# Substitutions in an antibody Fv against a heavy-metal-associated domain

The target was a heavy-metal-associated domain-containing protein from Chloroflexota.

Target sequence: MESKTFKVPNMTCNGCVSTVRSEIEQLAGIVNVDINKPAQLVTVEWNTPASWDLIEKALIEIEYAPEEA

Starting Fv, numbered sequentially along each chain: VH: EVQLVESGGGLVQPGGSLRLSCAASGFTLSSYLIHWVRQAPGKGLEWVAVVLLDRSIINYADSVKGRFTISADTSKNTAYLQMNSLRAEDTAVYYCSRLGGPDVSFFAYWGQGTLVTVSS VL: DIQMTQSPSSLSASVGDRVTITCRASQDINRRLAWYQQKPGKAPKLLIYSASNLQSGVPSRFSGSRSGTDFTLTISSLQPEDFATYYCQQRNYLYFSWTFGQGTKVEIK

This is the structural model for those sequences.
């Protein structure tokens, strides 16, 4: 199981949090998604077939591009 | 108010080139995915290309790969589609489009379109 | 690549009819599907996003649903302004690409 914490600067509203969570959770292999909205931080835990590259692509596609925390 | 305005369409011979422009207003273009979508007369919609300038991300549909180049100029808040080696099947109305914002991750904003006709 | 098979290609209906249009994805796309309306000479207009969410300003007679890879656009009571062509459209991060169905033309009976 792998884990990463990253920042999503565009995540500024409750609907934004729901969108980010939903898009990540749609990927196969996601174990957990924890979101700290005030800090705009997301922590994801996953197994294969999920990967960081796939999580990043999914977020970029919806204009929630991640940044380093 | 978010607006997109396409220009640069016209009549061109097969093998020729055209550059389309998508002028954006009401938002900073470089921070958004800017798409080109085309529609041949009497036909359906076909996605063509995308750019996200801030991340240097570009992709193309297979039908245009190697012939079309998408770019943008932040100083003019404008995206471009350079179309080379044009073919009759490239005849279409070309739209630029953007996603709807934080909660709407699909094409909510469209320009009026610009017609490209590739004919002898 | 993901193919979108939209049906029917055309239909005739009367004002007040319930209209149903379907799209089938060749692979699982979860909820990454939208529906658009297009009238002649106009740009497409977003109706439904993320399979079932109604876009702002779109009348509530429009609805979308998902069952696996099958997606449905429903117009509960067809109005004169609803005669148009409708497209489904998917997005897919695996290919970083966007694909439309071929369209469904809704005509006056």

All structures and binding effects described here were computed, and none was measured.

## Trial 1: light Arg91Lys

Light Arg91Lys was expected to hurt badly, and the starting design remained the running best. From CDR-L3, the arginine had formed salt bridges with target Glu23 and Glu61, both on helices, while packing against Glu61. With lysine, the complex could not be modelled reliably. Since the positive charge was preserved, the site probably depended on arginine's longer reach and broad guanidinium group, which can engage neighbouring carboxylates together.

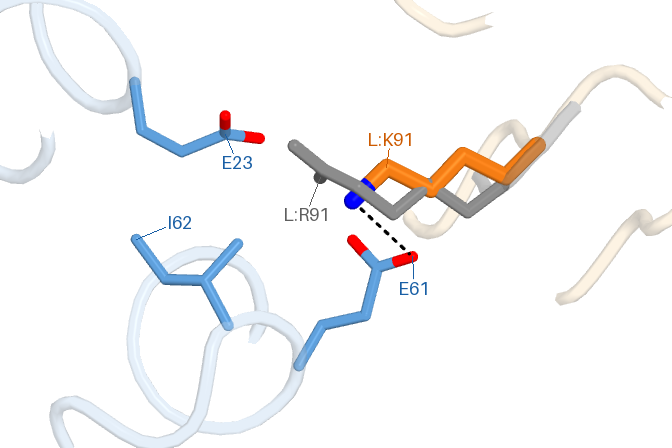
Light Arg91Lys with target Glu23, Glu61 and Ile62, showing the old side chain in gray, the new one in orange and target residues in blue. Here and below, any dashes link polar atoms that lie close in one sampled model; a bond that most other predictions lack is treated as absent in the text.

## Trial 2: heavy Arg55Phe and Leu99Gly

The predicted effect of heavy Arg55Phe with heavy Leu99Gly was strongly negative, and neither was kept. Arg55, in CDR-H2, had rested on target Ala65 and hydrogen-bonded to the backbone of target Pro66. Leu99, in CDR-H3, had lain against target Ile62 and Glu63. Phenylalanine cannot donate that hydrogen bond, and glycine leaves no side chain to pack. Either loss could have mattered, but the variant gave no dependable structure and the substitutions were not separated.

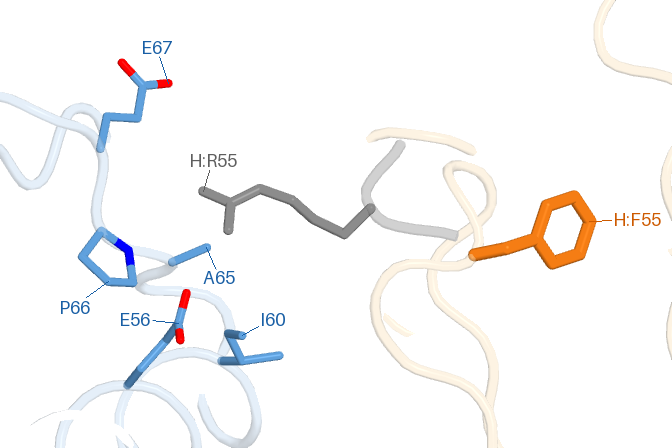
Heavy Arg55Phe, laid onto the earlier design's pose, with target Glu56, Ala65 and Pro66.

## Trial 3: heavy Tyr32Lys

Heavy Tyr32Lys was expected to help, and the variant became the running best. The CDR-H1 tyrosine had simply packed against Glu63, in a target loop. Lysine preserved that packing and added a salt bridge to the same glutamate, the likely source of the gain. Elsewhere, heavy Asp103 lost its hydrogen bond to the backbone of target Cys16, apparently an affordable cost.

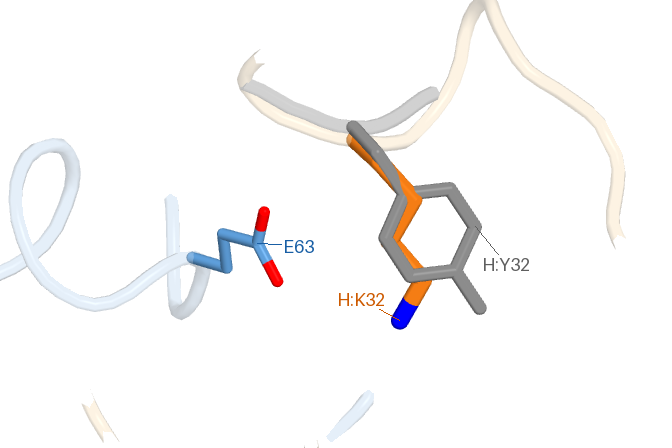
Heavy Tyr32Lys beside target Glu63.

## Trial 4: light Arg91Tyr

Light Arg91Tyr had a large negative predicted effect against the new running best and was dropped. No trustworthy binding mode emerged. Tyrosine is large and can donate a hydrogen bond, but its neutral ring cannot replace arginine's salt bridges to target Glu23 and Glu61. Bulk and polarity together therefore seemed insufficient at this acidic site.

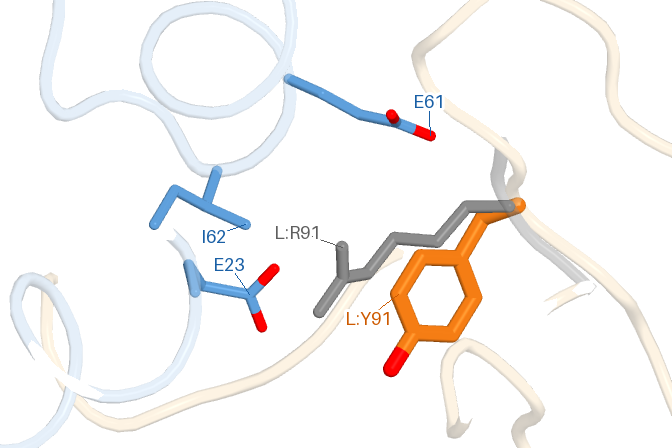
Light Arg91Tyr with target Glu23, Glu61 and Ile62.

## Trial 5: heavy Leu99Glu and Asp103Ser

Together, heavy Leu99Glu and Asp103Ser were expected to hurt severely, so the running best stood. Within CDR-H3, Leu99 had covered target Ile62 and Glu63, whereas Asp103 by then only grazed target Thr19. The variant's placement was uncertain. A carboxylate beside a hydrophobic isoleucine and another glutamate looked the more plausible liability, although the serine's contribution could not be excluded.

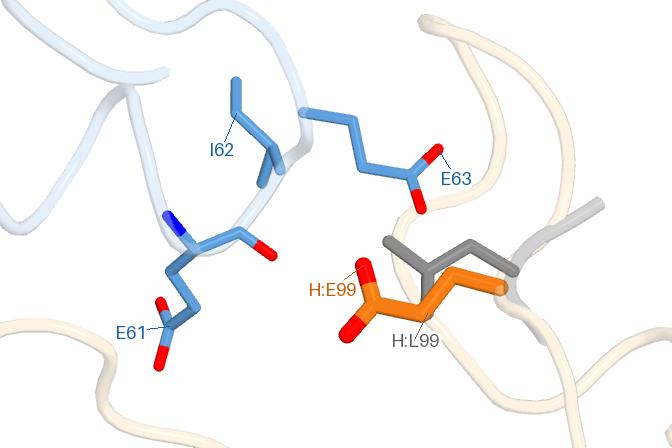
Heavy Leu99Glu, superposed on the earlier design's pose, with target Glu61, Ile62 and Glu63.

## Trial 6: light Arg91Lys and Phe96Leu

For light Arg91Lys combined with light Phe96Leu, the predicted effect was sharply negative, and the pair was discarded. Phe96 had packed against target Ile60 and Glu61, sharing that glutamate with its CDR-L3 neighbour Arg91. Leucine would offer a smaller, less flat hydrophobic surface, but no reliable model showed how it sat. Because the lysine alone had already been very damaging, this trial said little about position 96.

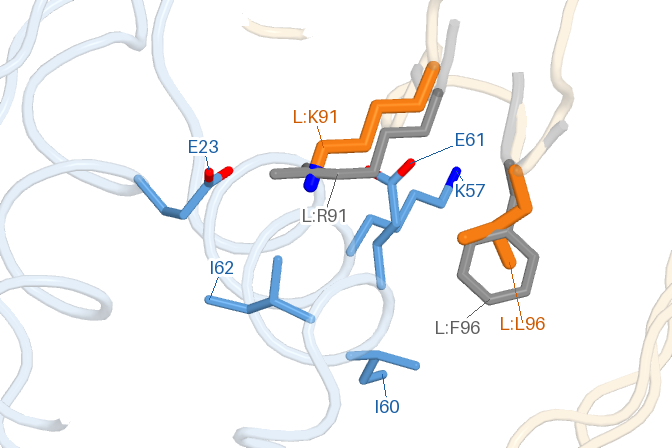
Light Arg91Lys and Phe96Leu with target Glu23, Lys57, Ile60, Glu61 and Ile62.

## Trial 7: heavy Leu99Asp and Ser105Arg

Heavy Leu99Asp with heavy Ser105Arg was expected to hurt greatly and was not carried forward. Both original CDR-H3 residues had touched target Ile62, and the leucine also met Glu63. Aspartate would bring negative charge close to that glutamate, while arginine might crowd a space that had held only serine. With no convincing complex for the variant, both explanations remained conjecture.

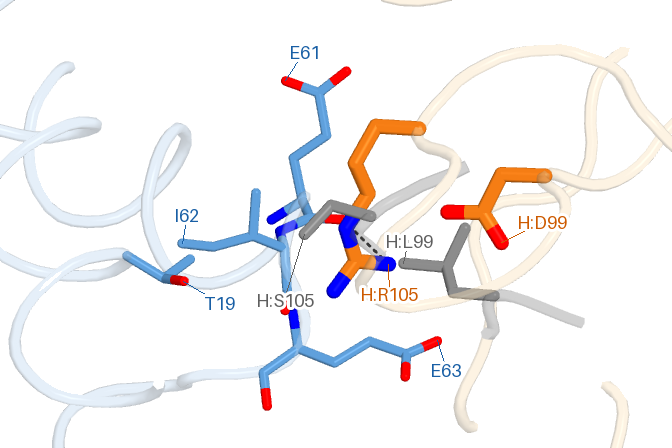
Heavy Leu99Asp and Ser105Arg with target Thr19, Glu61, Ile62 and Glu63.

## Trial 8: heavy Asp103Ser and light Arg91Asn

Pairing heavy Asp103Ser with light Arg91Asn gave a strongly negative predicted effect, leaving the running best unchanged. The Fv could not be placed with confidence. Asparagine is neutral and much shorter than arginine, so it could not reproduce the salt bridges to target Glu23 and Glu61. That loss probably mattered more than altering heavy Asp103's glancing contact with target Thr19, though neither substitution was isolated.

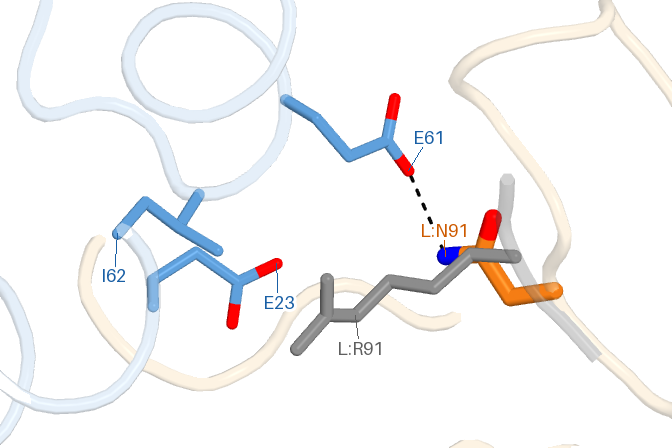
Light Arg91Asn with target Glu23, Glu61 and Ile62.

## Trial 9: heavy Leu33Asn and light Arg91Ser

Heavy Leu33Asn and light Arg91Ser were jointly expected to hurt a great deal, and both were set aside. Leu33, in CDR-H1, had packed against target Glu61 and Glu63, with its backbone hydrogen-bonded to Glu63. Asparagine would make that packing surface polar, while serine would remove the light chain's salt bridges to target Glu23 and Glu61. The pair may thus have loosened the hold on Glu61 from both chains, but the model was too uncertain to show it.

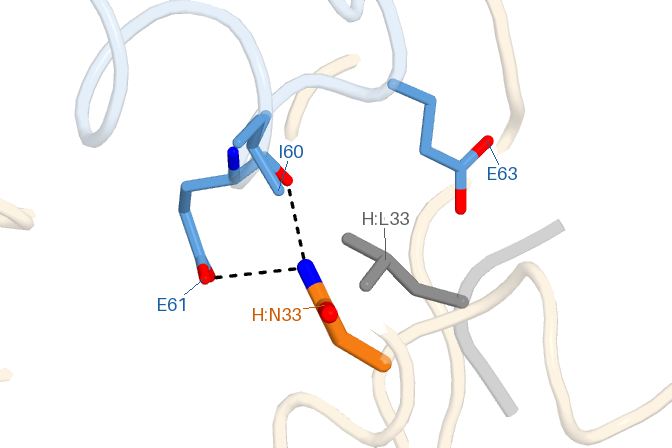
Heavy Leu33Asn with target Ile60, Glu61 and Glu63.

## Trial 10: heavy Leu33Arg

On its own, heavy Leu33Arg had a severely negative predicted effect and was rejected. A positive charge might have seemed well suited to the leucine's partners, target Glu61 and Glu63, yet no credible binding mode resulted. The position probably called for leucine's close hydrophobic fit, and a longer, charged side chain may also have disturbed the backbone hydrogen bond to Glu63.

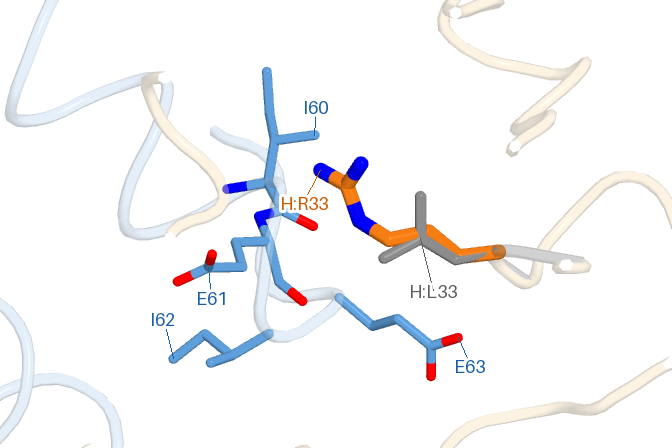
Heavy Leu33Arg, overlaid on the earlier design's pose, with target Ile60, Glu61, Ile62 and Glu63.

## Trial 11: light Arg91His

Light Arg91His was expected to hurt badly, so arginine stayed. Histidine is shorter and mostly uncharged near neutral pH, making it a poor candidate to span target Glu23 and Glu61. The complex was again poorly defined. Alongside the lysine and tyrosine results, this suggested that the site needed arginine's charge and geometry together.

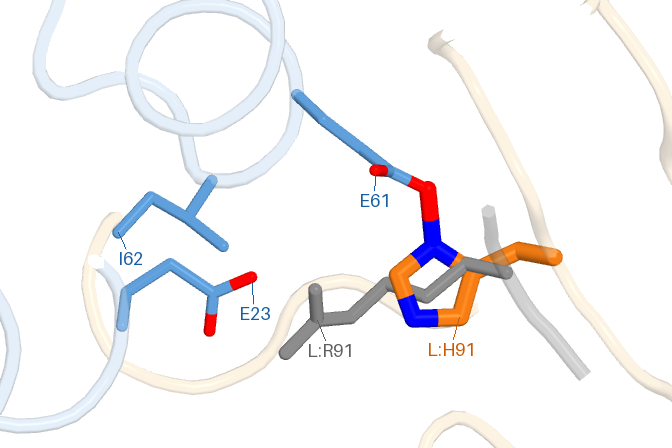
Light Arg91His with target Glu23, Glu61 and Ile62.

## Trial 12: heavy Asp103Lys

The predicted effect of heavy Asp103Lys was positive, and it joined heavy Lys32 in the running best. Where the aspartate had only brushed target Thr19, lysine packed against Gly15 on a target helix. Neighbouring heavy Pro102 also gained packing against target Cys16 and a backbone hydrogen bond to Thr19, suggesting that CDR-H3 had settled more closely. The charge reversal may have suited this generally acidic target, although the lysine formed no salt bridge.

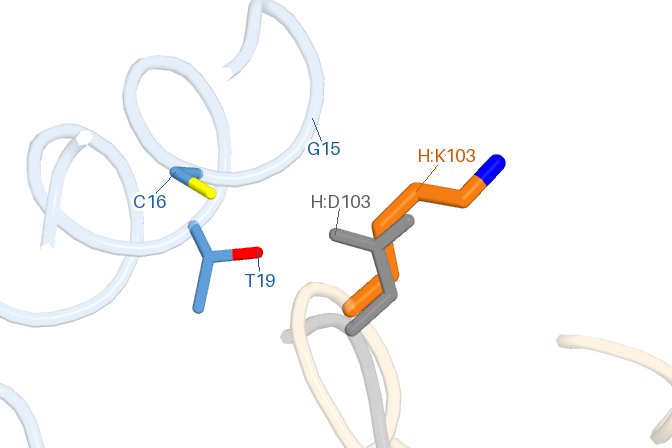
Heavy Asp103Lys with target Gly15, Cys16 and Thr19.

## Trial 13: heavy Leu33Ile and Ile57Trp

Introducing heavy Leu33Ile and Ile57Trp was expected to hurt severely, and neither survived. Leu33 had met target Glu61 and Glu63, while Ile57, in CDR-H2, had rested on target Ile60. Both replacements were hydrophobic, which pointed to shape as the difficulty: isoleucine branches closer to the backbone than leucine, and tryptophan is much bulkier than isoleucine. The variant had no well-defined placement, and either substitution could have been responsible.

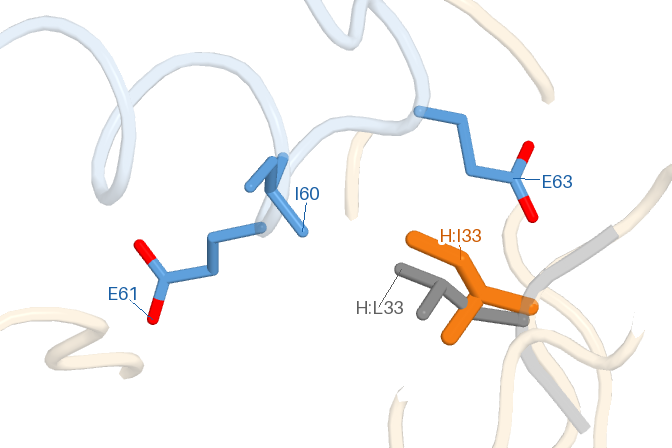
Heavy Leu33Ile, laid onto the earlier design's pose, with target Ile60, Glu61 and Glu63.

## Trial 14: light Asn30Pro and Tyr93Val

Light Asn30Pro with light Tyr93Val was expected to help, and both entered the running best. In CDR-L1, proline packed against target Gln26 as asparagine had. In CDR-L3, valine retained the tyrosine's contacts with the helical target residues Leu54, Lys57 and Ala58, but gave up the contact with Leu27 and the backbone hydrogen bond to Glu61.

The surrounding hydrogen bonds shifted as well. The backbones of light Arg31 and Leu94 gained bonds to target Gln26 and Lys57, respectively, while light Arg32 lost its bond to Gln26 and the backbone of light Asn92 lost its bond to Glu61. Heavy Pro102 also stopped packing against target Cys16. A stiffer CDR-L1 or a more compact side chain against the helix may have improved the fit, but this mixed exchange did not clearly explain the gain, and neither substitution could be credited alone.

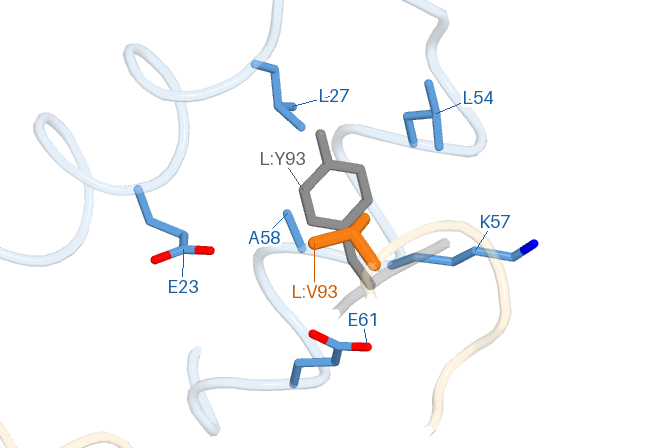
Light Tyr93Val with target Leu27, Leu54, Lys57, Ala58 and Glu61.

## Trial 15: heavy Arg55Phe and Ser105Pro

Heavy Arg55Phe with heavy Ser105Pro had a strongly negative predicted effect, and the running best was retained. By this stage, Arg55 formed a salt bridge with target Glu56 as well as its hydrogen bond to the Pro66 backbone. Phenylalanine lost both and merely lay against target Ala65. Proline kept the serine's contact with target Ile62, though it may have constrained CDR-H3. The lost polar contacts offered the more visible explanation, consistent with trial 2, but Arg55Phe was never tested alone.

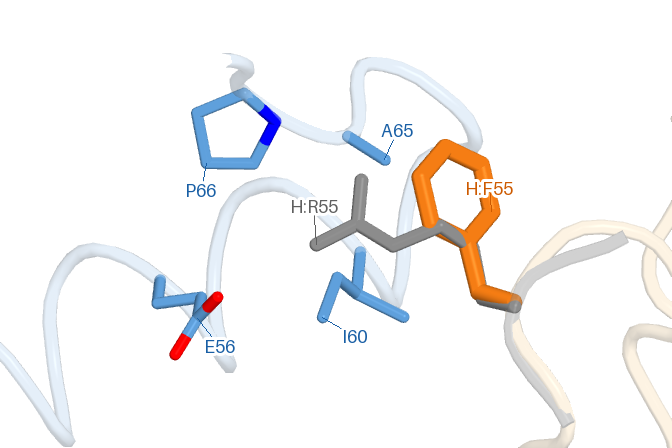
Heavy Arg55Phe with target Glu56, Ile60, Ala65 and Pro66.

## The final design

The best design overall came from trial 14 and carried heavy Tyr32Lys and Asp103Lys with light Asn30Pro and Tyr93Val. Their combined predicted effect relative to the start was strongly positive, and the interface was modelled with confidence.

Final Fv: VH: EVQLVESGGGLVQPGGSLRLSCAASGFTLSSKLIHWVRQAPGKGLEWVAVVLLDRSIINYADSVKGRFTISADTSKNTAYLQMNSLRAEDTAVYYCSRLGGPKVSFFAYWGQGTLVTVSS VL: DIQMTQSPSSLSASVGDRVTITCRASQDIPRRLAWYQQKPGKAPKLLIYSASNLQSGVPSRFSGSRSGTDFTLTISSLQPEDFATYYCQQRNVLYFSWTFGQGTKVEIK

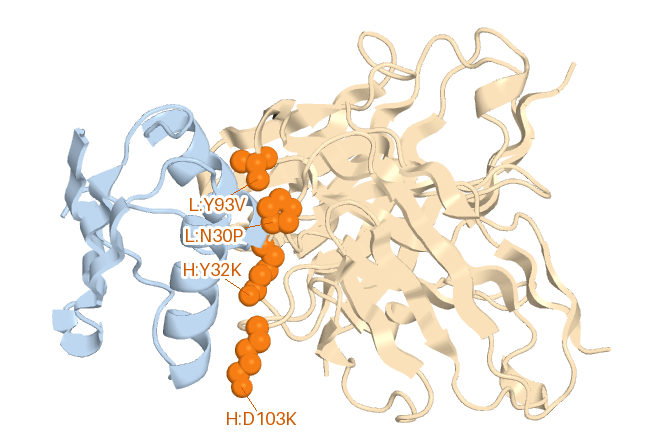
The whole final complex, with the target in pale blue, the binder in pale orange and side chains that differ from the start as orange spheres.

## What this target wanted from a binder

The predictions favored well-placed positive charges facing the target's glutamates. The clearest case was light Arg91 bridging Glu23 and Glu61, where even lysine was expected to hurt badly. Heavy Lys32 paired with Glu63 and, on less direct evidence, heavy Arg55 was worth keeping against Glu56 and the Pro66 backbone. Lysine was also preferred to aspartate at heavy 103, beside target Gly15.

Around these charges, the favored design packed closely against the target stretch from Ile60 to Glu63, using hydrophobic heavy Leu33, Ile57 and Leu99, small heavy Ser105, and aromatic light Phe96 and Trp98. Most were varied only in pairs, and light Trp98 not at all, so their individual requirements remained uncertain. Light Pro30 against target Gln26 and compact light Val93 against target Leu54, Lys57 and Ala58 were favored as a pair.

The predictions argued most firmly against replacing light Arg91 or putting arginine at heavy 33, despite the glutamates nearby. More tentatively, they disfavored glycine or an acid at heavy 99, asparagine or isoleucine at heavy 33, aromatic replacements at heavy 55 and 57, and arginine or proline at heavy 105.